# Shaping a nanobody against a Pseudomonadaceae phage protein

The target is a phage protein from Pseudomonadaceae, possibly a single domain of it: MATVTKITLNGQNHYNFGSECSEADAEGYREWIAQELAENFPGAEIEINEADSTYSVVVEIDDESYYDEARGLKDDVNVFCIDAWDRCPWDWVS

The starting nanobody, numbered sequentially along its chain like the target: QVQLVETGGGLVQPGGSLRLSCTASGFTFNQPLLTWYRQAPGKQRELVAVINSLDGTANYTDSVRGRFTISRDNTKNMVYLQMNSLKPEDTAVYYCNVFMNRSWGQGTQVTVSS

A model of the two together, with the target as the first chain:
């Protein structure tokens, strides 16, 4: 049985989010997505990086030898993060 | 402006296959993620597959994993969705997009019925 141990989101900044997204909007999103991930993937360490890099999702799993299960977990996290962007309410915008 | 044109949809019997194509142009994003979504009548649009165009990593929803394959031809700015073992529940309008882009193309209809 494989378990997600860490999720890292890179590129979580205003530049990557687009011209209509302010720095304050980006900060709010980072806080929001961290809470969403912690709630939906309990036990996983959550790291949200705002550094000027391309968007990426890194999923660490405790046992990669369960290939199909590990693949499914990576899919679940990646799909969750992309869907979260569309689901985000953006209601903290000033 | 990002322009998105989906083609390749059609009517197919259960168990059949289709290959969807997407031309995506006018990118202004630093996002390497290219997506396919679908929307069935009366439902919200849902993510189906995503591909990272820099490293080729693909991710899928559970309902299509093992049956659908997303791919990209970097030389032609084309994104594809190979759909095998189609089921009636795959019936929907399929849309491609670039992650975080807020506009949508017209989509392409896929209908799976016996």
């Amino acid at each position: 049985m494989a378990t997600v141990t860490k999720i890292t989101l890179n590129g979580q900044n205003h530049y990557n989010f687009g011209s209509e997204c302010s720095e304050a909007d980006a900060e709010g999103y980072r806080e929001w997505i961290a809470q969403e991930l912690a709630e939906n993937f309990p036990g996983a360490e959550i790291e949200i990086n705002e550094a000027d890099s391309t968007y990426s999702v890194v999923v660490e799993i405790d046992d990669e030898s369960y290939y199909d299960e590990a693949r499914g977990l990576k899919d679940d996290v990646n799909v969750f993060c992309i869907d979260a962007w569309d689901r985000c309410p953006w209601d903290w915008v000033s | 402006q990002v322009q998105l044109v989906e083609t390749g949809g059609g009517l197919v019997q259960p168990g059949g296959s289709l290959r969807l194509s997407c031309t995506a142009s006018g990118f202004t994003f630093n996002q390497p993620l290219l997506t396919w979504y679908r929307q069935a009548p009366g439902k919200q649009r849902e993510l189906v597959a995503v591909i990272n165009s820099l490293d080729g990593t693909a991710n899928y929803t559970d309902s299509v994993r093992g049956r659908f394959t997303i791919s990209r031809d970097n030389t032609k700015n084309m994104v594809y969705l190979q759909m095998n073992s189609l089921k009636p529940e795959d019936t929907a309008v399929y849309y491609c997009n670039v992650f975080m882009n807020r506009s949508w193309g017209q989509g392409t209809q896929v209908t799976v019925s016996s």

None of these binders has been made or tested, and all structures and binding effects are computed predictions.

## Trial 1: Asn30Gly + Leu54Tyr + Ala58Phe

Asn30Gly in CDR1, together with Leu54Tyr and Ala58Phe in CDR2, is predicted to destabilize the complex greatly, so the starting design remains the baseline. The original residues only graze the target, at Asn16, Thr54 and Asp75 respectively, yet the variant cannot be placed reliably. The added rings may crowd the interface, or glycine may loosen CDR1, but the effects cannot be separated.

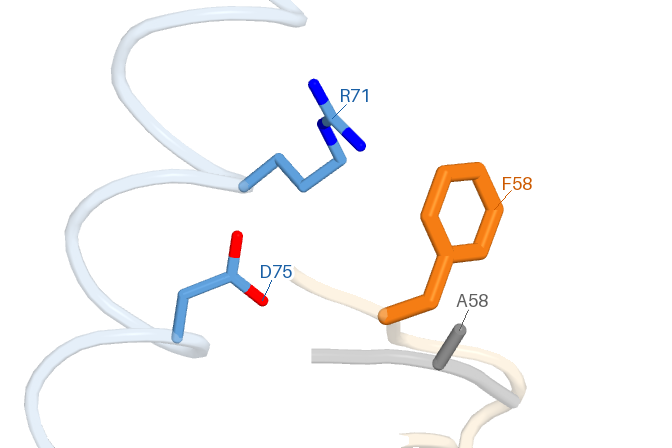
Ala58Phe near target Arg71 and Asp75, with the old side chain in gray, the new one in orange and target residues in blue. Here and below, any dashes link polar atoms that lie close in one sampled model; the text goes by what most predictions agree on, which may be fewer bonds.

## Trial 2: Met100Arg

With Met100Arg in CDR3, the nanobody is expected to be a stronger binder, and this becomes the baseline. Methionine lies against the target's Phe17, Tyr55 and Trp85; arginine keeps Phe17 and Trp85 but gives up Tyr55. Its long stem can still cover aromatic surface, while its positive tip plausibly suits both the ring faces and the target's overall acidity.

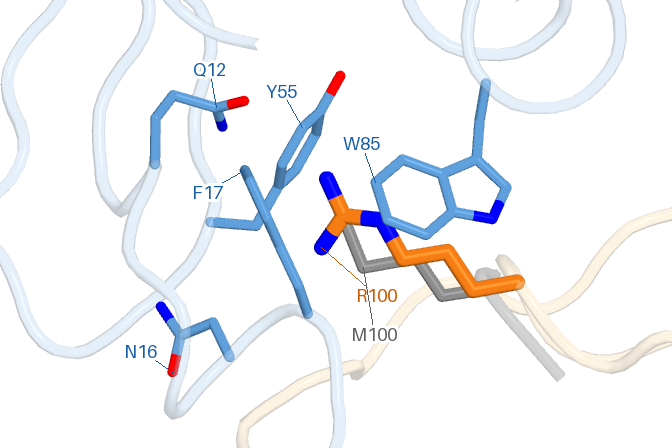
Met100Arg with target Gln12, Asn16, Phe17, Tyr55 and Trp85.

## Trial 3: Leu33Thr

Leu33Thr in CDR1 makes a far poorer predicted binder and is set aside. Leucine nestles against the target's Tyr55 and Ile82, whereas the threonine variant finds no convincing binding position. Threonine is shorter and partly polar, so it probably cannot fill this hydrophobic spot.

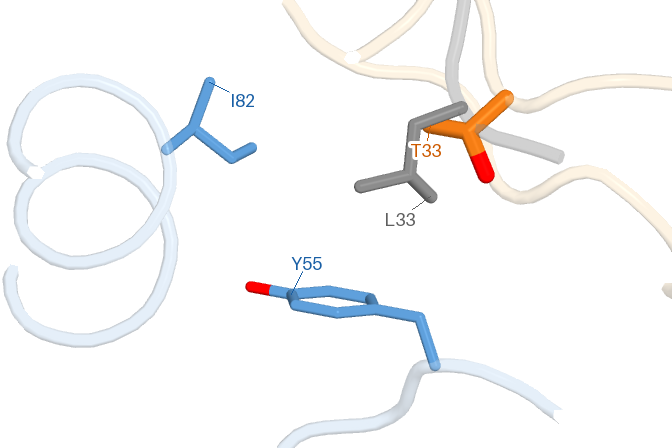
Leu33Thr overlaid on the baseline pose, with target Tyr55 and Ile82.

## Trial 4: Phe99Val

The CDR3 replacement Phe99Val is predicted to destabilize the complex severely, and the baseline stands. The phenylalanine ring rests against Tyr55, Ile82 and Trp85 of the target. Valine is hydrophobic too, but seems too small to span those residues, and the model no longer settles on a pose.

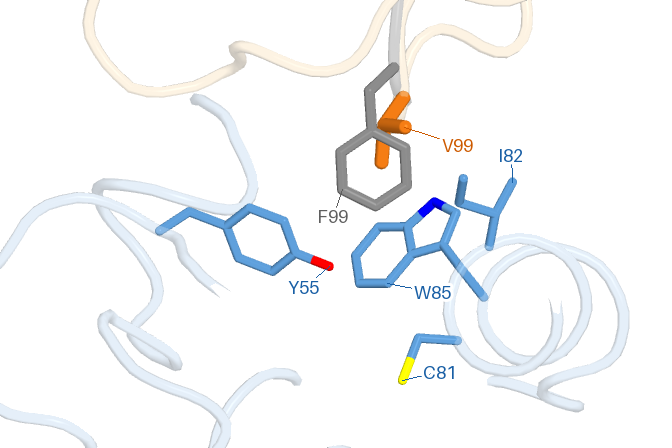
Phe99Val with target Tyr55, Cys81, Ile82 and Trp85.

## Trial 5: Phe99Leu

Phe99Leu is expected to give a much weaker binder, so Phe99 stays. Leucine restores some of the bulk that valine lacks, yet the binding geometry is again uncertain. This suggests that the target's Tyr55, Ile82 and Trp85 call for the size and flat face of a ring, beyond simple greasiness.

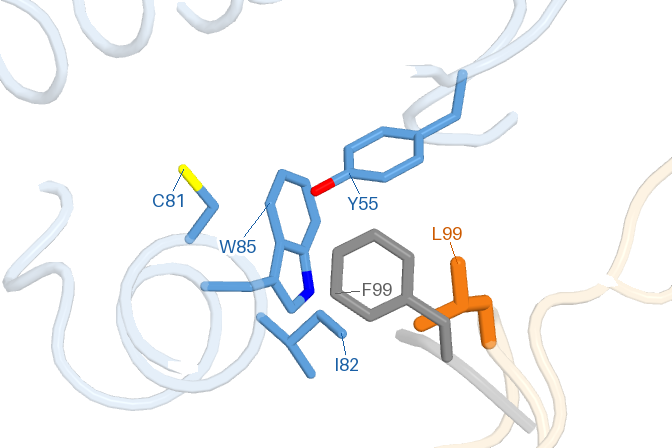
Phe99Leu superimposed on the baseline pose, with target Tyr55, Cys81, Ile82 and Trp85.

## Trial 6: Phe99Gly

A far poorer predicted binder results from Phe99Gly, which is discarded. Glycine leaves no side chain to meet the target's Tyr55, Ile82 and Trp85, and no dependable pose emerges. Extra loop flexibility may contribute, but loss of the ring is the simplest explanation common to valine, leucine and glycine.

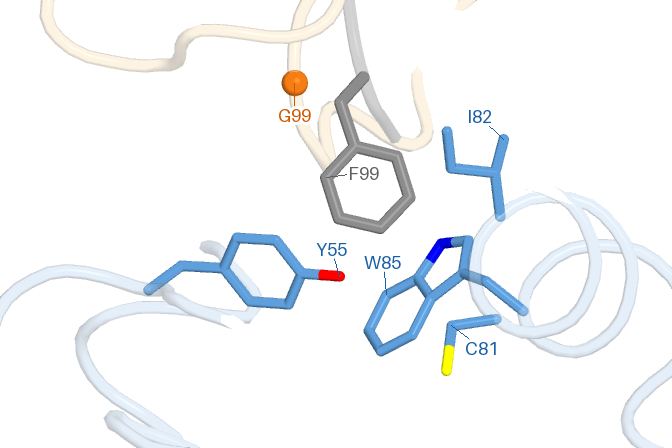
Phe99Gly beside target Tyr55, Cys81, Ile82 and Trp85.

## Trial 7: Arg100Ser

Arg100Ser is predicted to destabilize the complex sharply, leaving the baseline unchanged. Arginine stretches across the target's Phe17 and Trp85; with serine, the nanobody has no well-defined placement. Since uncharged methionine does support a pose, the main problem is probably lost length and packing surface.

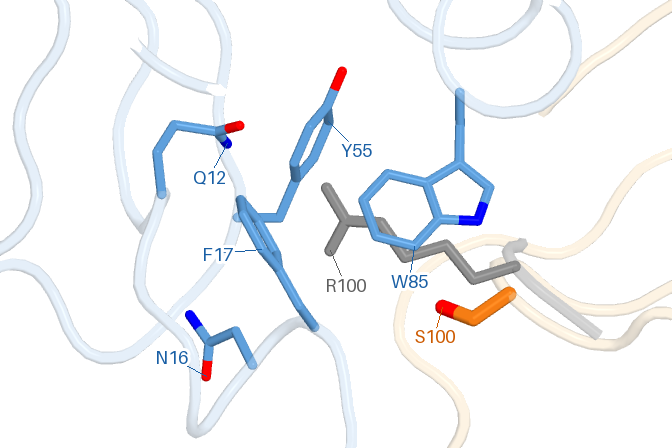
Arg100Ser laid onto the baseline pose, with target Gln12, Asn16, Phe17, Tyr55 and Trp85.

## Trial 8: Arg100Gly

With Arg100Gly, the design is expected to be a far weaker binder, and arginine is retained. Nothing remains of the side chain that covers target Phe17 and Trp85, and the modelled complex is unreliable. As with serine, the likely lesson is that this position must reach out to those rings.

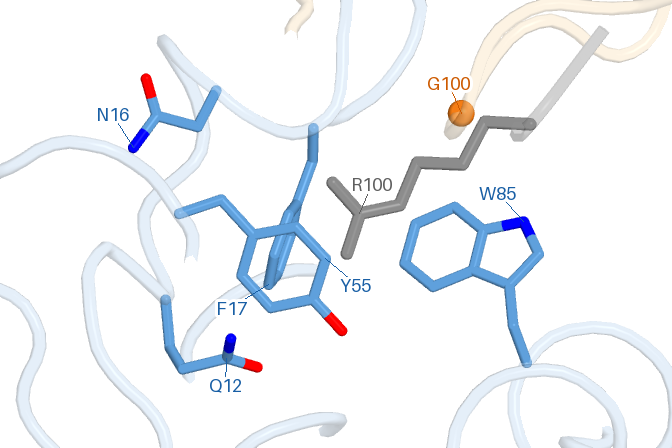
Arg100Gly near target Gln12, Asn16, Phe17, Tyr55 and Trp85.

## Trial 9: Asn59Met

Asn59Met in CDR2 yields a poorer predicted binder and is not kept. Asparagine sits against the target's Asp75 and Asn78 and hydrogen-bonds to Asp75. Methionine preserves the packing but cannot donate that bond, which probably leaves the carboxylate less well satisfied. Elsewhere, the binder's Phe99 loses contact with target Trp85, so a small shift in the interface may add to the cost.

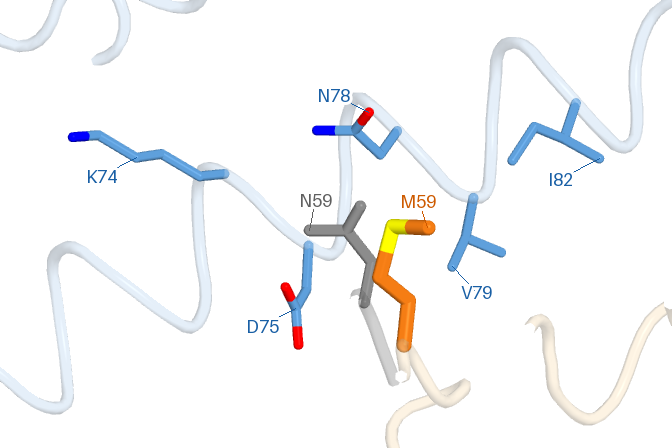
Asn59Met with target Lys74, Asp75, Asn78, Val79 and Ile82.

## Trial 10: Pro32His + Asn52Tyr + Ala58Ser

Combining Pro32His in CDR1 with Asn52Tyr and Ala58Ser in CDR2 is predicted to destabilize the complex greatly, and the baseline holds. Pro32 only brushes the target's Thr54 and Tyr55, Asn52 its Tyr55, and Ala58 its Asp75. The variant has no trustworthy pose. Larger rings might crowd the region around Tyr55, though no single replacement can be blamed.

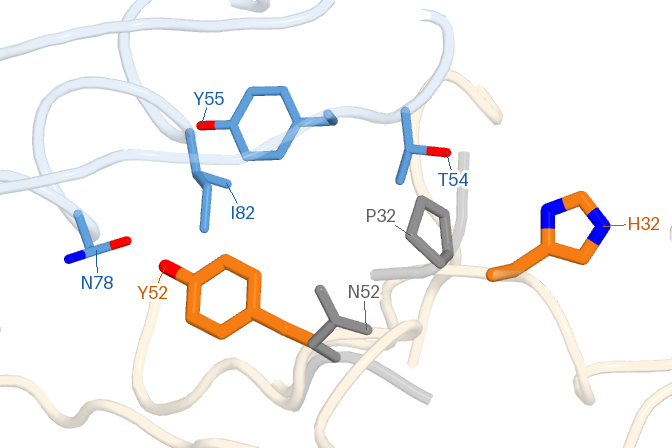
Asn52Tyr and Pro32His overlaid on the baseline pose, with target Thr54, Tyr55, Asn78 and Ile82.

## Trial 11: Gln31Asn

Gln31Asn in CDR1 is predicted to stabilize the complex and joins Arg100 in the baseline. Glutamine hydrogen-bonds to the backbone of target Asn16, while the shorter asparagine makes only glancing contact with that residue here. Meanwhile, the binder's Arg102 regains a salt bridge to target Glu20 that the starting design also has. The local contacts do not explain the gain; the loops may simply sit more comfortably.

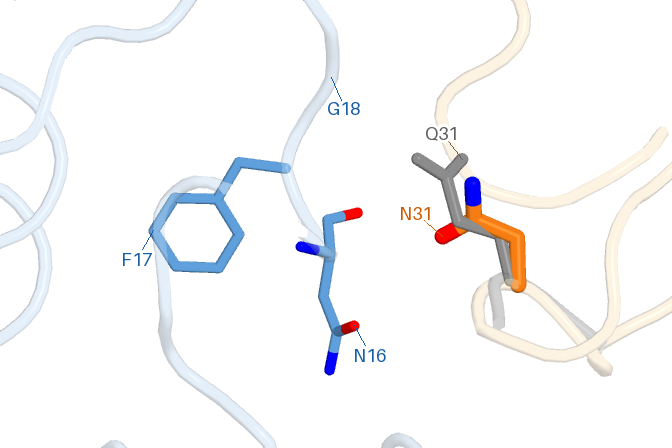
Gln31Asn beside target Asn16, Phe17 and Gly18.

## Trial 12: Leu33Thr + Asn52Asp + Arg102Glu

Leu33Thr + Asn52Asp + Arg102Glu, spread over all three CDRs, is expected to be a much weaker binder and is dropped. In the baseline, Leu33 meets target Tyr55 and Ile82, Asn52 skims Tyr55, and Arg102 pairs with Glu20. The variant cannot be positioned with confidence. Leu33Thr alone is similarly damaging in trial 3, and adding negative charge against an acidic target could compound it.

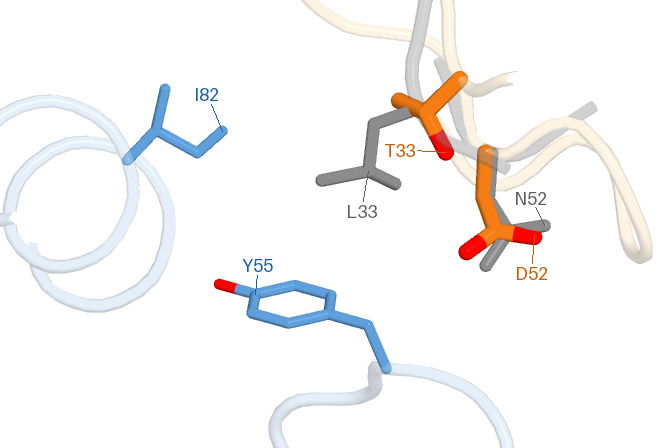
Leu33Thr and Asn52Asp superimposed on the baseline pose, with target Tyr55 and Ile82.

## Trial 13: Asn52Asp

On its own, Asn52Asp gives a far poorer predicted binder, so Asn52 remains. The light touch on target Tyr55 gives way to no persistent contact. Farther off, binder Thr61 loses its packing on target Val79, and binder Arg65 moves away from the like-charged target Arg71, suggesting a shifted pose. Because aspartate and asparagine are nearly the same shape, the new charge or the lost hydrogen-bond donor is the likely cause.

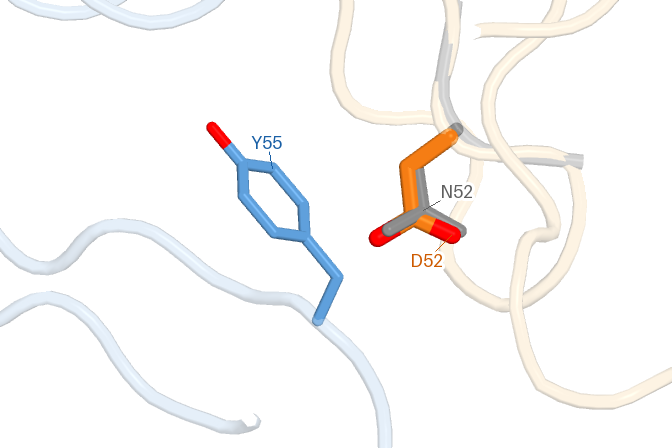
Asn52Asp next to target Tyr55.

## Trial 14: Arg100Met

Returning to methionine with Arg100Met is predicted to destabilize the complex, and the baseline keeps arginine. Methionine adds target Tyr55 to the contacts with Phe17 and Trp85. The binder's Tyr37 also gains a hydrogen bond to target Asp86, and its Arg65 no longer lies near target Arg71. These apparent benefits do not account for the result, but it agrees with trial 2: arginine is preferred with either Gln31 or Asn31, perhaps for its charged tip.

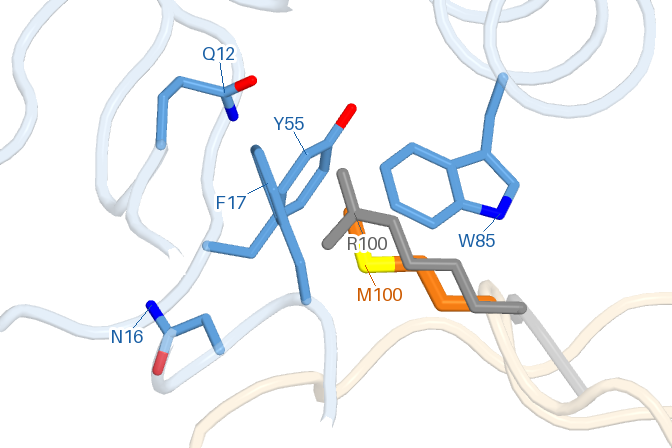
Arg100Met among target Gln12, Asn16, Phe17, Tyr55 and Trp85.

## Trial 15: Leu33Ala

Leu33Ala is expected to produce a far weaker binder and is not carried forward. A methyl group is unlikely to bridge the target's Tyr55 and Ile82 as leucine does, and the pose becomes uncertain. Alanine has no hydroxyl, so the shortcoming it shares with threonine appears to be too little hydrophobic bulk.

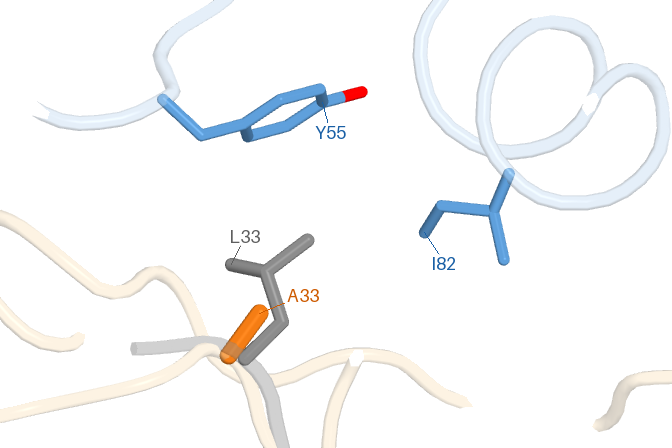
Leu33Ala laid onto the baseline pose, with target Tyr55 and Ile82.

## Trial 16: Phe29Tyr + Val50Ala + Arg102His

Phe29Tyr in CDR1, Val50Ala in CDR2 and Arg102His in CDR3 together make a better predicted binder, and all enter the baseline. The binder's Tyr29 grazes target Thr54 just as phenylalanine does. Ala50 retains only a trace of valine's packing on Ile82, and His102 gives up the Glu20 salt bridge without finding a lasting partner.

The visible gain is that binder Asn30 now packs against target Tyr15. Perhaps the replacements let CDR1 settle closer, but none can be credited individually.

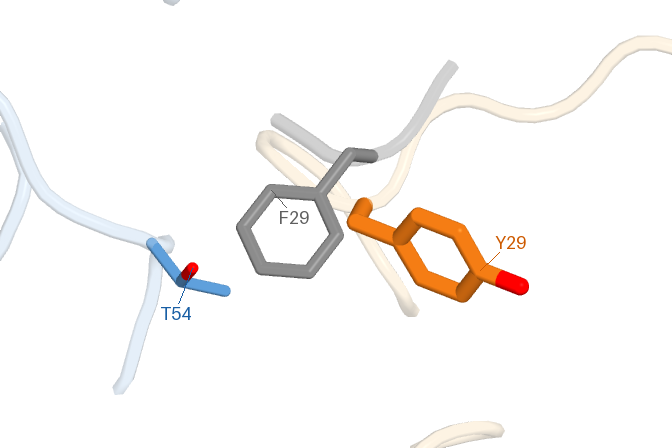
Phe29Tyr beside target Thr54.

## Trial 17: Asn59Gln

Asn59Gln is expected to be a weaker binder, so the baseline is unchanged. Glutamine still lies against target Asn78 but loses both the hydrogen bond and the packing with Asp75. The binder's Arg65 also loses its salt bridge to target Asp76. Taken with the methionine result, this suggests that position 59 needs a donor at just the right reach, and an extra methylene overshoots.

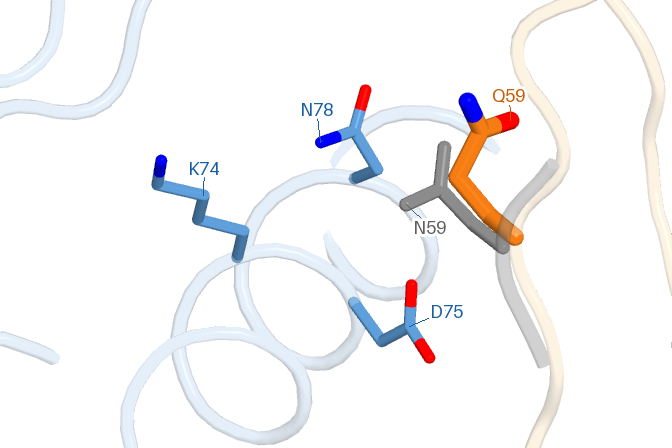
Asn59Gln with target Lys74, Asp75 and Asn78.

## Trial 18: Pro32Lys

Pro32Lys is predicted to destabilize the complex and is left behind. Proline lightly touches the target's Thr54 and Tyr55, while lysine makes no consistent contact. Nearby, binder Asn30 loses its packing on target Tyr15 and Asn16, along with its hydrogen bond to Asn16. Proline's rigid backbone probably helps hold CDR1 in the shape that presents Asn30.

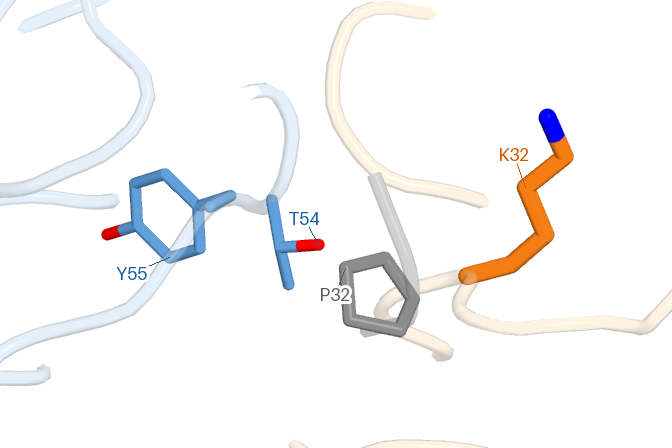
Pro32Lys near target Thr54 and Tyr55.

## Trial 19: Asn31Tyr + Pro32Leu + Arg100Lys

A much poorer predicted binder comes from Asn31Tyr + Pro32Leu + Arg100Lys, and the baseline stands. In that baseline, Asn31 hydrogen-bonds to the backbone of target Asn16, Pro32 skims Thr54 and Tyr55, and Arg100 hydrogen-bonds to Gln12 while covering Phe17 and Trp85. The variant has no credible pose. Lysine keeps the charge without arginine's flat tip, but the simultaneous CDR1 changes prevent a verdict on lysine itself.

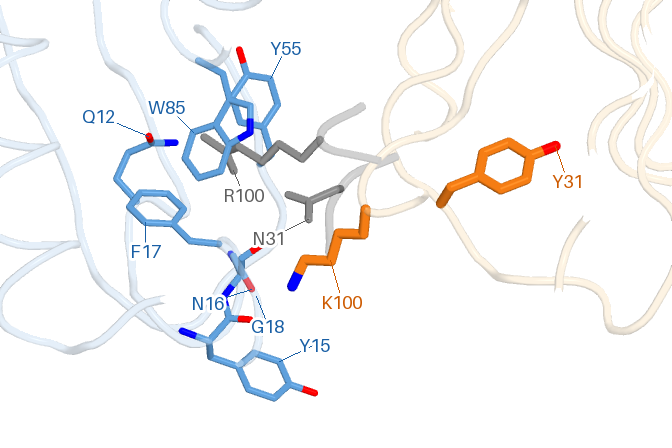
Arg100Lys and Asn31Tyr overlaid on the baseline pose, with target Gln12, Tyr15, Asn16, Phe17, Gly18, Tyr55 and Trp85.

## What the predictions favor

The best design overall is that of trial 16, carrying Phe29Tyr + Gln31Asn + Val50Ala + Met100Arg + Arg102His. It is expected to be a far stronger binder than the starting nanobody, and its interface is modelled with confidence.

Its sequence: QVQLVETGGGLVQPGGSLRLSCTASGFTYNNPLLTWYRQAPGKQRELVAAINSLDGTANYTDSVRGRFTISRDNTKNMVYLQMNSLKPEDTAVYYCNVFRNHSWGQGTQVTVSS

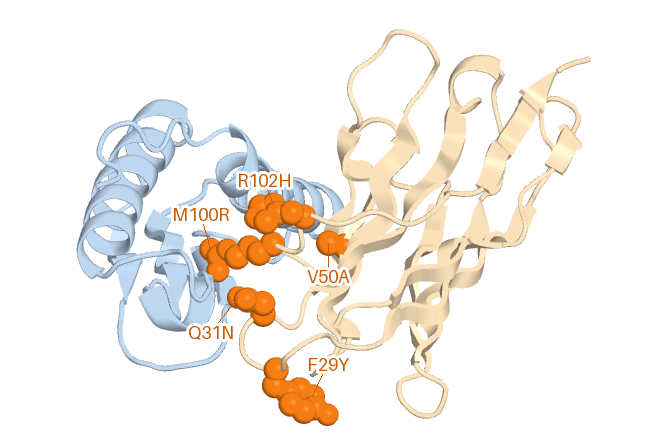
The whole final complex, with the target in pale blue, the binder in pale orange and side chains that differ from the start as orange spheres.

At the center, the predictions favor ample hydrophobic cover for the target's Tyr55, Ile82 and Trp85, supplied by leucine at binder position 33 and phenylalanine at 99. Position 100 needs a long side chain across target Phe17 and Trp85, with arginine, which also reaches Gln12 in the final model, the best of those tried.

Along the target's helix from Asp75 to Ile82, the favored partner at binder position 59 is asparagine, donating a hydrogen bond to Asp75. Framework residues, left unvaried here, complete this side: Leu47 meets target Val79 and Ile82, Thr61 meets Val79, the Tyr60 backbone bonds to Asp75, and Arg65 pairs with Asp75 and Asp76. The binder's Asp62 remains close to the like-charged target Asp76.

In CDR1, the models favor small amides supported by Pro32. Asn30 engages target Tyr15 and Asn16 and forms a backbone-to-backbone hydrogen bond with Tyr55, while Asn31 bonds to the Asn16 backbone. Full packing from binder position 50 and the salt bridge from 102 appear dispensable, at least in the combination tried.

The predictions argue against shrinking binder positions 33, 99 or 100, lengthening 59, placing aspartate at 52, or giving up the proline at 32, even though those last two positions make little direct contact with the target.